# Editing a minibinder against a Runella HTH LytTR-type domain-containing protein

Target, an HTH LytTR-type domain-containing protein from Runella: MMNTYSFPLSTLGLPNLMIQTSDGKRPVNISEIVFLESARNYTFAYLTDGSRVITSKTIGIFESPFAKHGFIRINKSIIANLSYITESCKNEGYAIRLLNGQWHTCSRRRTSKVKKVIKQLKTL

Starting minibinder: MPSRFLSKRAQLYAFLVGALDEDPKAFLKAAGMSASDFEGSESDALDEIVEAIKSMSEKQVDELMAAYDAYLENPSGLKELLRALFRQ

The two are predicted to dock like this:
């Protein structure tokens, strides 16, 4: 049985995200999300507790709304929470490591911007 | 878990980068930035944003965070947010 999820955006005074489960809706604070990952016609949200949830929306739907909450698209499959990027590496491209320990490669066209954003965040 | 890994200024930067991503031309126009090529102007815009935030007093940061909350409530408030940031 597949659960249906919907995500209202919120961390700065707006309601928490609500995730539809088989038992009803469950709030998920956007700050609990480490990253979003595309999976064909749906998207996984990986949480700080190591669990993941699924939504029926494609990843592109989340790009703009999540950017306003400190997320950045790093490639076709990944939207990362800037708060949970723990390392970066310039070995034959650009890659970032997330709170869960996984490395993800930035797409070539996004590398310049992602690198600059991470560098400038560190000065603030 | 709250976004305690980012300072208030860093959070504001991340949000403004997101606003730039959403509609780059509208952002640059509202901010009064000259742009001939979006890709080149994006790098300049990122520099301008970070420098503006670094130059702000704590009071100005608090005012801008309040304006940002208004933008989240009503997305048409982007111009107000950008005027507060880039006020001359």
């Amino acid at each position: 049985m597949m659960n249906t999820y919907s995500f209202p955006l919120s961390t700065l005074g707006l309601p928490n995200l609500m995730i539809q489960t088989s038992d009803g809706k469950r709030p998920v604070n956007i700050s609990e999300i480490v990253f979003l990952e595309s999976a064909r016609n749906y998207t996984f949200a990986y949480l700080t507790d190591g669990s993941r949830v699924i939504t029926s929306k494609t990843i592109g739907i989340f790009e703009s709304p999540f950017a306003k909450h400190g997320f950045i698209r790093i490639n076709k499959s990944i939207i990362a929470n800037l708060s949970y990027i723990t390392e970066s590496c310039k070995n034959e491209g650009y890659a970032i490591r997330l709170l869960n320990g996984q490395w993800h490669t930035c797409s070539r066209r996004r590398t310049s911007k992602v690198k600059k954003v991470i560098k400038q965040l560190k000065t603030l | 878990m709250p976004s305690r890994f980012l300072s208030k200024r860093a959070q504001l930067y991340a949000f403004l980068v997101g606003a730039l991503d959403e509609d780059p031309k509208a952002f640059l126009k509202a901010a009064g930035m000259s742009a001939s090529d979006f890709e080149g102007s994006e790098s300049d815009a990122l520099d301008e944003i970070v420098e503006a935030i670094k130059s702000m007093s704590e009071k100005q940061v608090d005012e801008l965070m309040a304006a940002y909350d208004a933008y989240l409530e009503n997305p048409s408030g982007l111009k107000e947010l950008l005027r507060a940031l880039f006020r001359q």

All structures and effects on binding described here were computed, not observed in an experiment.

## 1. Y13K/D47E

Y13K/D47E was predicted to be highly deleterious. Tyr13, on the binder's first helix, had rested against the target's Val117, Gln120, Leu121 and Leu124 and hydrogen-bonded to Gln120. Asp47, on the third helix, had engaged target Lys116 and Gln120. The variant could not be placed reliably, but lysine probably suits this largely hydrophobic, lysine-flanked patch poorly. The starting design remained the running best.

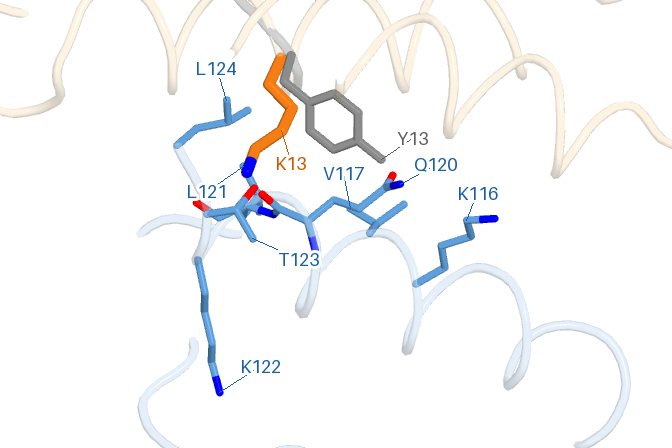
Y13K overlaid on the earlier pose near target Val117, Gln120, Leu121 and Leu124, with the old side chain gray, the new one orange and target residues blue. The close-ups each come from a single predicted structure, whose polar contacts are dashed; some don't hold up in repeat predictions, and the text doesn't count them.

## 2. R9D/E42N

With R9D/E42N, predicted binding was much weaker. Binder Arg9 had leaned on the target's last residue, Leu124, and Glu42 had formed a salt bridge with target Lys113. No dependable complex emerged. Aspartate may be too short and polar to cover a leucine, though either edit could be responsible.

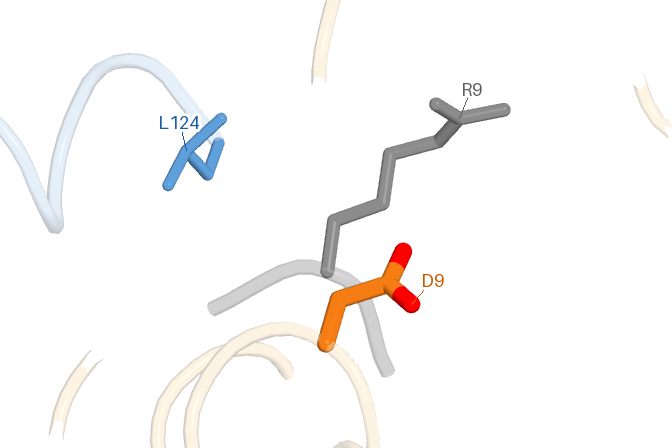
R9D overlaid on the earlier pose beside target Leu124.

## 3. L46E/Y71E

L46E/Y71E sharply reduced predicted binding. Leu46, on the binder's third helix, had lain along target Lys116, whereas glutamate paired with Lys113. On the fourth helix, Glu71 failed to keep the tyrosine's contact with target Lys68. Binder Tyr13 also lost its hold on Gln120 by hydrogen bond and on Leu121 by packing. A new salt bridge apparently could not repay these losses.

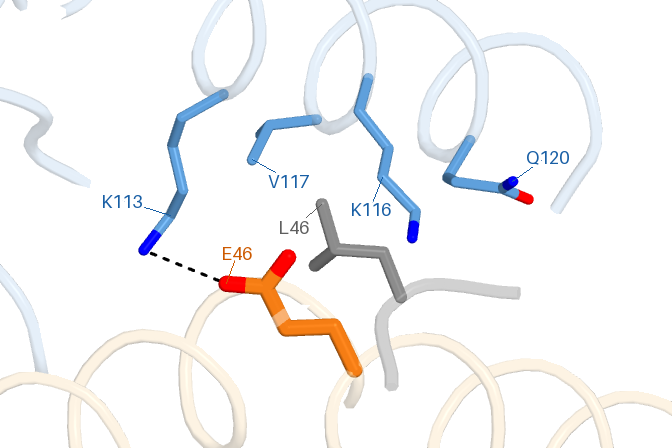
L46E with target Lys113, Lys116, Val117 and Gln120.

## 4. V17Q/I53W

The modelled interaction got far weaker with V17Q/I53W. Binder Val17 had only grazed target Lys113 and Val117, and Ile53 had just reached Leu124. Those light contacts do not explain why the variant lacked a trustworthy placement. Both replacements are larger and may have crowded the interface or the binder's own core.

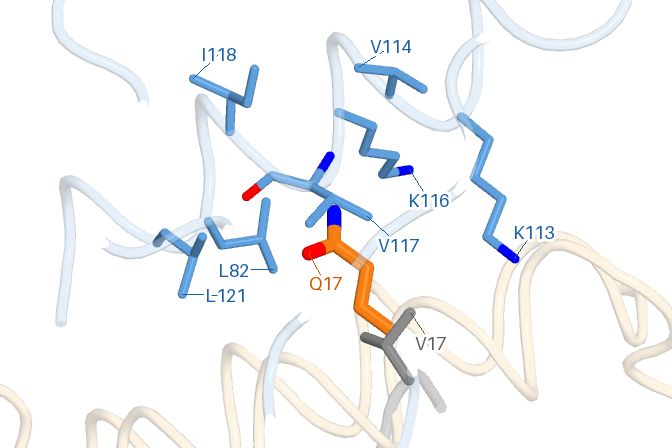
V17Q overlaid on the earlier pose near target Lys113, Val117 and Leu121.

## 5. D21Y/E22R

D21Y/E22R was predicted to be harmful. These first-helix acids had formed salt bridges with target Lys113 and Lys68, respectively. Tyr21 still touched Lys113 but offered no charge, while Arg22 brought a positive charge up to Lys68. Binder Glu42 lost its bridge to Lys113 too. Poorer charge complementarity is the likely cause.

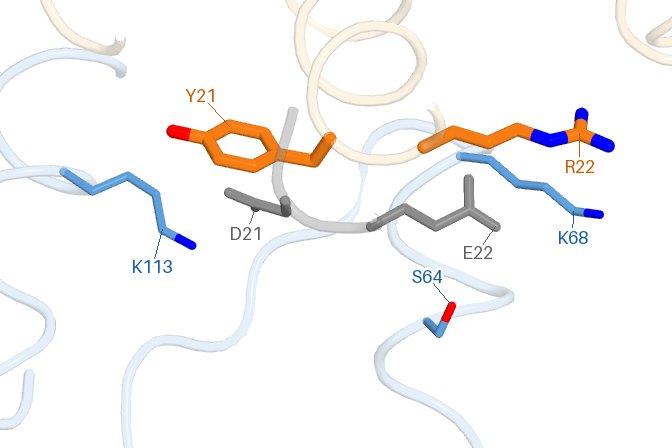
D21Y and E22R with target Ser64, Lys68 and Lys113.

## 6. R9M/G18W

R9M/G18W left predicted binding essentially unchanged. Met9 preserved the contact with target Leu124, suggesting that a long side chain serves here even without charge. Binder Gly18 had scarcely met target Ala67, whereas tryptophan covered Ala67 and Lys68 and hydrogen-bonded to Ser64. The binder moved to a different seating, the added contacts brought no clear gain, and neither edit was kept.

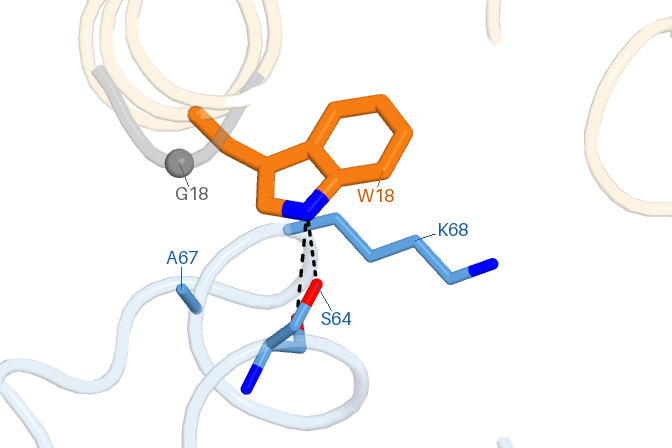
G18W with target Ser64, Ala67 and Lys68.

## 7. Y13T/K54V

Predicted binding fell steeply with Y13T/K54V. Lys54, on the binder's third helix, had hydrogen-bonded to target Thr123 and touched Leu124, which valine would struggle to reach. Threonine likewise offers little of the surface that Tyr13 spread over the same target helix. The complex was too uncertain to separate these effects.

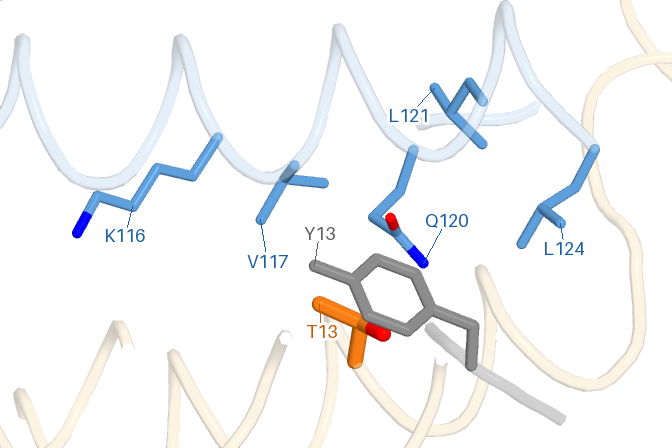
Y13T near target Val117, Gln120, Leu121 and Leu124.

## 8. E42I/V50H

E42I/V50H was predicted to be beneficial and became the running best. On the binder's third helix, His50 retained valine's packing against target Gln120 and Leu124 while adding hydrogen bonds to the Gln120 backbone and Thr123. Binder Lys54 let go of Thr123, and Ala10 gained contact with Leu124. Ile42 gave up the Lys113 salt bridge and found no lasting partner. Histidine's combination of a flat ring and polar nitrogens is the more plausible source of the gain, although the edits were not separated.

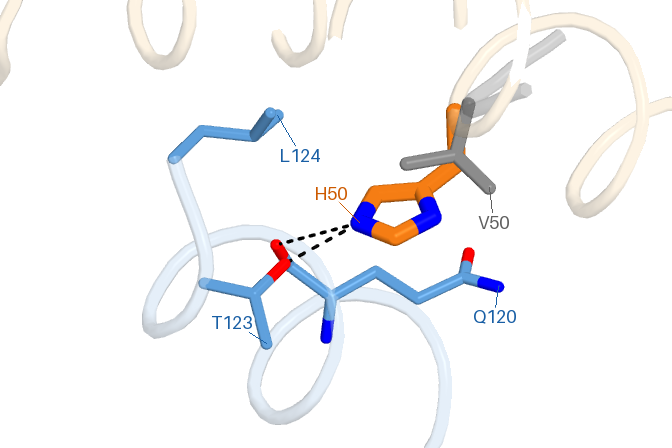
V50H with target Gln120, Thr123 and Leu124.

## 9. Y13V/L72M

Y13V/L72M, made on the new running best, was predicted to be very harmful. Leu72, on the binder's fourth helix, had sat against target Lys68 and His69. The variant had no credible docked arrangement. Since methionine is a fairly conservative replacement, suspicion falls on position 13, where even a hydrophobic substitute like valine lacks tyrosine's reach and hydroxyl.

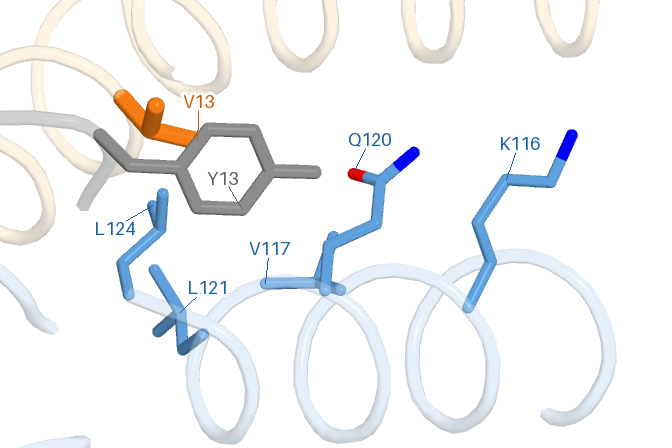
Y13V near target Val117, Gln120, Leu121 and Leu124.

## 10. S43R/L72K

Predicted binding was weaker with S43R/L72K. Ser43, on the binder's third helix, had hydrogen-bonded to target Lys116 through both backbone and side chain, but arginine only brushed it. Lys72 replaced leucine's packing against target Lys68 and His69 with a faint touch on His69, and the binder shifted. Both edits put positive charge near target lysines, which probably compounded the lost contacts.

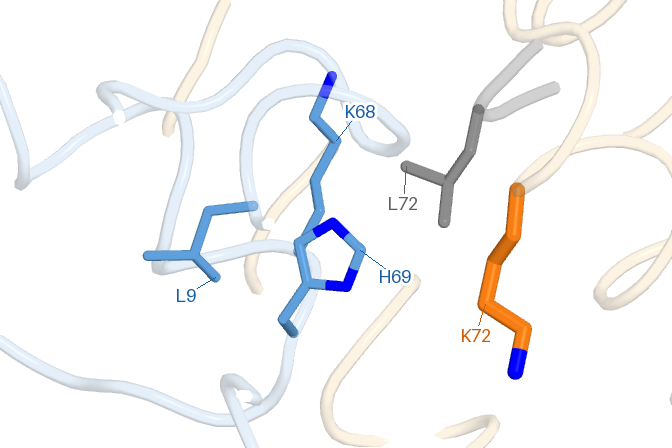
L72K with target Leu9, Lys68 and His69.

## 11. S43D/L46Y

S43D/L46Y made the modelled interaction much weaker. Asp43 touched target Lys116 without the serine's hydrogen bonds. Tyr46 lay against Lys113 and Lys116 but lost leucine's contact with Val117. As the binder repositioned, its Val17 also left Val117 and its Ala10 left Leu124. The bulkier ring may have disturbed a close fit, though the aspartate could matter as much.

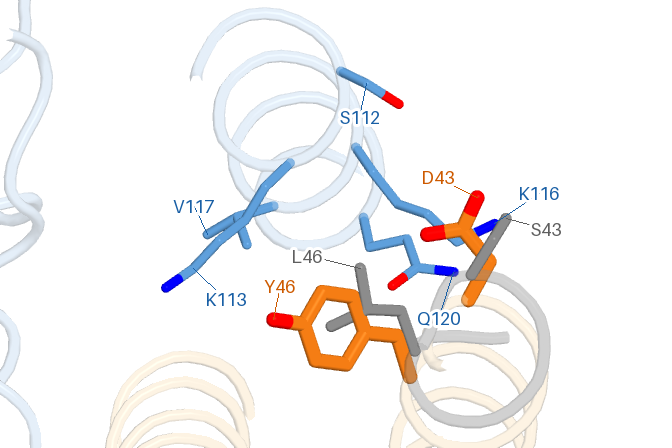
S43D and L46Y with target Lys113, Lys116 and Val117.

## 12. H50Q/L72V

H50Q/L72V reduced predicted binding. Gln50 still hydrogen-bonded to target Gln120 and Thr123, but lost the bond to the Gln120 backbone and the packing against Leu124. The shorter Val72 hardly reached target Lys68 and His69. The binder settled differently, bringing its Ile53 onto Leu124, yet this seemingly did not compensate for looser packing at the edited sites.

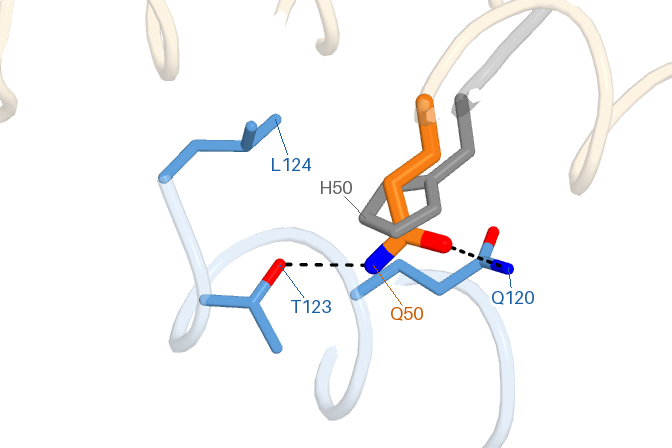
H50Q with target Gln120, Thr123 and Leu124.

## 13. A14F/Y68W

A14F/Y68W was predicted to be strongly deleterious. Ala14, on the binder's first helix, had skimmed target Ala67, Gly70, Leu82 and Leu121, and phenylalanine pressed against the last three. Binder Tyr68, on the fourth helix, had hydrogen-bonded to the backbone of target Lys68, while tryptophan made no stable contact. The binder was displaced, and its Tyr13 and Val17 lost Leu121 and Val117, respectively. The new phenyl ring may have acted as a wedge.

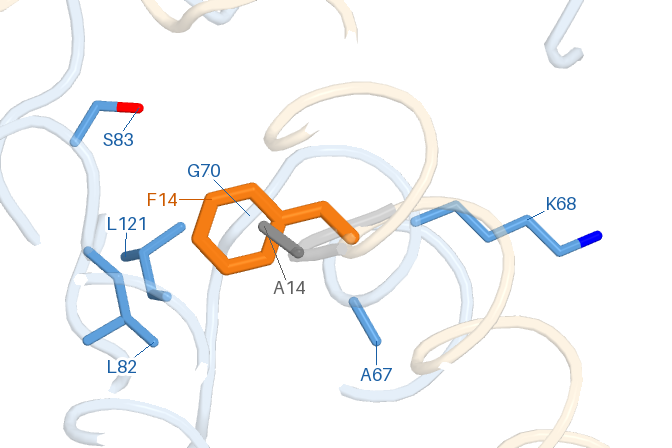
A14F with target Ala67, Gly70, Leu82 and Leu121.

## 14. F15Y/E39D

With F15Y/E39D, predicted binding improved, and both edits entered the running best. On the binder's first helix, Tyr15 kept phenylalanine's contacts with target His69 and Gly70 and also reached Leu9. The fourth helix engaged the same N-terminal loop of the target, with Met65 against Phe7, and Tyr68 and Asp69 against Leu9. Binder position 39 had no persistent target contact before or after, so the added hydroxyl is the likelier contributor, perhaps by helping that loop settle.

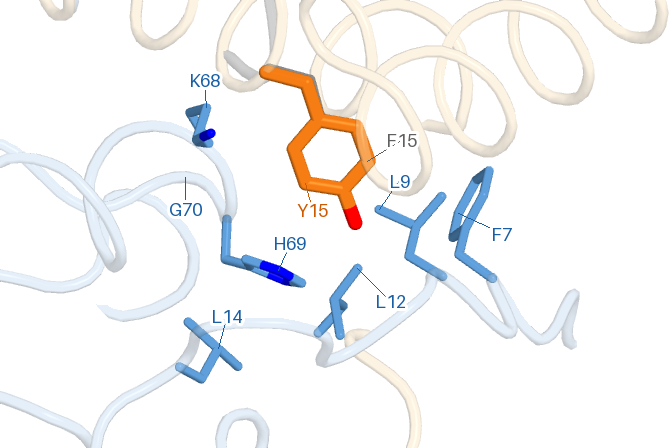
F15Y with target Phe7, Leu9, His69 and Gly70.

## 15. G18A/S43D

Predicted binding was greatly reduced by G18A/S43D. Binder Ala18 made firmer contact with target Ala67 than glycine had, and Asp43 kept the backbone hydrogen bond to target Lys116 while adding a salt bridge. These local contacts do not explain the result. Elsewhere, binder Tyr15, Leu46 and Met65 lost target Leu9, Val117 and Phe7, respectively. Since tryptophan had been tolerated at position 18, simple crowding there seems unlikely.

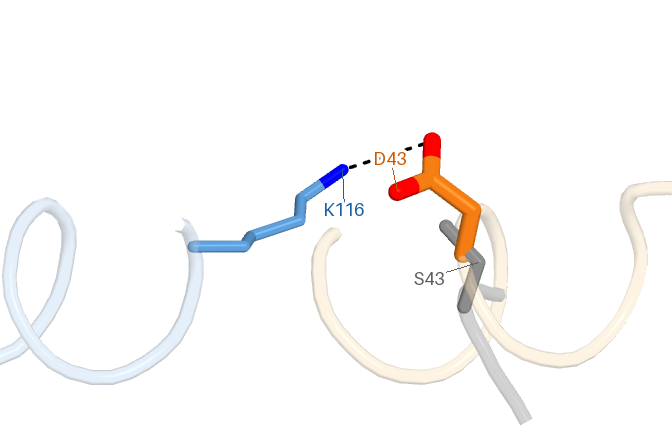
S43D with target Lys116.

## 16. M1Q/A19I

M1Q/A19I was predicted to be about neutral. The binder's first residue had no sustained target contact in either form. Ile19, on the first helix, reached target Lys68, which alanine had not. As the binder adjusted, its Ala14 gained Leu82 and its Leu72 gained His69, but Tyr15 lost Leu9 and Gly70. Gains and losses apparently cancelled, and neither edit was kept.

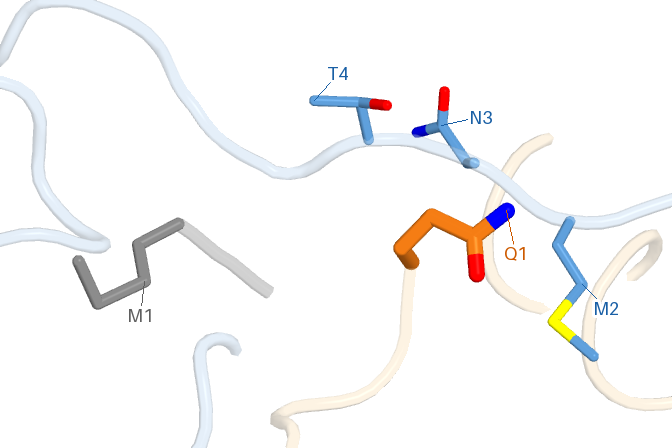
M1Q near target Met2, Asn3 and Thr4, with the old binder overlaid on the new pose.

## The final design and what the target favors

Design 14 was the best overall, carrying F15Y/E39D/E42I/V50H. Its interface was modelled with confidence, and its predicted binding was much stronger than that of the starting design.

Final minibinder: MPSRFLSKRAQLYAYLVGALDEDPKAFLKAAGMSASDFDGSISDALDEIHEAIKSMSEKQVDELMAAYDAYLENPSGLKELLRALFRQ

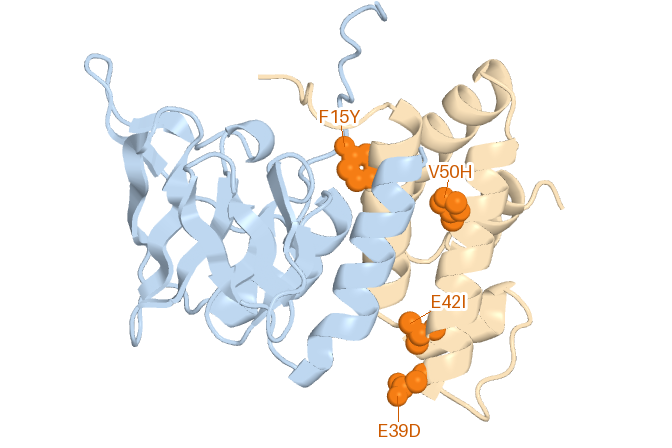
The final complex, with the target pale blue, the binder pale orange and side chains that differ from the start shown as orange spheres.

Along the target's C-terminal helix, the predictions favor binder Tyr13 spanning Val117, Gln120, Leu121 and Leu124, supported by the aliphatic Val17 and Leu46. They favor histidine at binder position 50, where it both packs and hydrogen-bonds, and a long side chain at position 9 to cover target Leu124.

Around the target's lysines, they favor binder Asp21 opposite Lys113, Glu22 opposite Lys68, and Asp47 with the small, polar Ser43 at Lys116. The salt bridge from binder position 42 appeared dispensable. Near target His69 and the N-terminal loop, the preferred binder residues were Tyr15, Tyr68 and Leu72.

The predictions argue against replacing Tyr13 with lysine or a small residue, placing positive charge beside the target's lysines, enlarging binder positions 14 and 46, or substituting Ser43. Because every edit came paired with another, these preferences remain inferences. Across the designs, new contacts tended to be predicted as helpful only when the existing hydrophobic packing survived.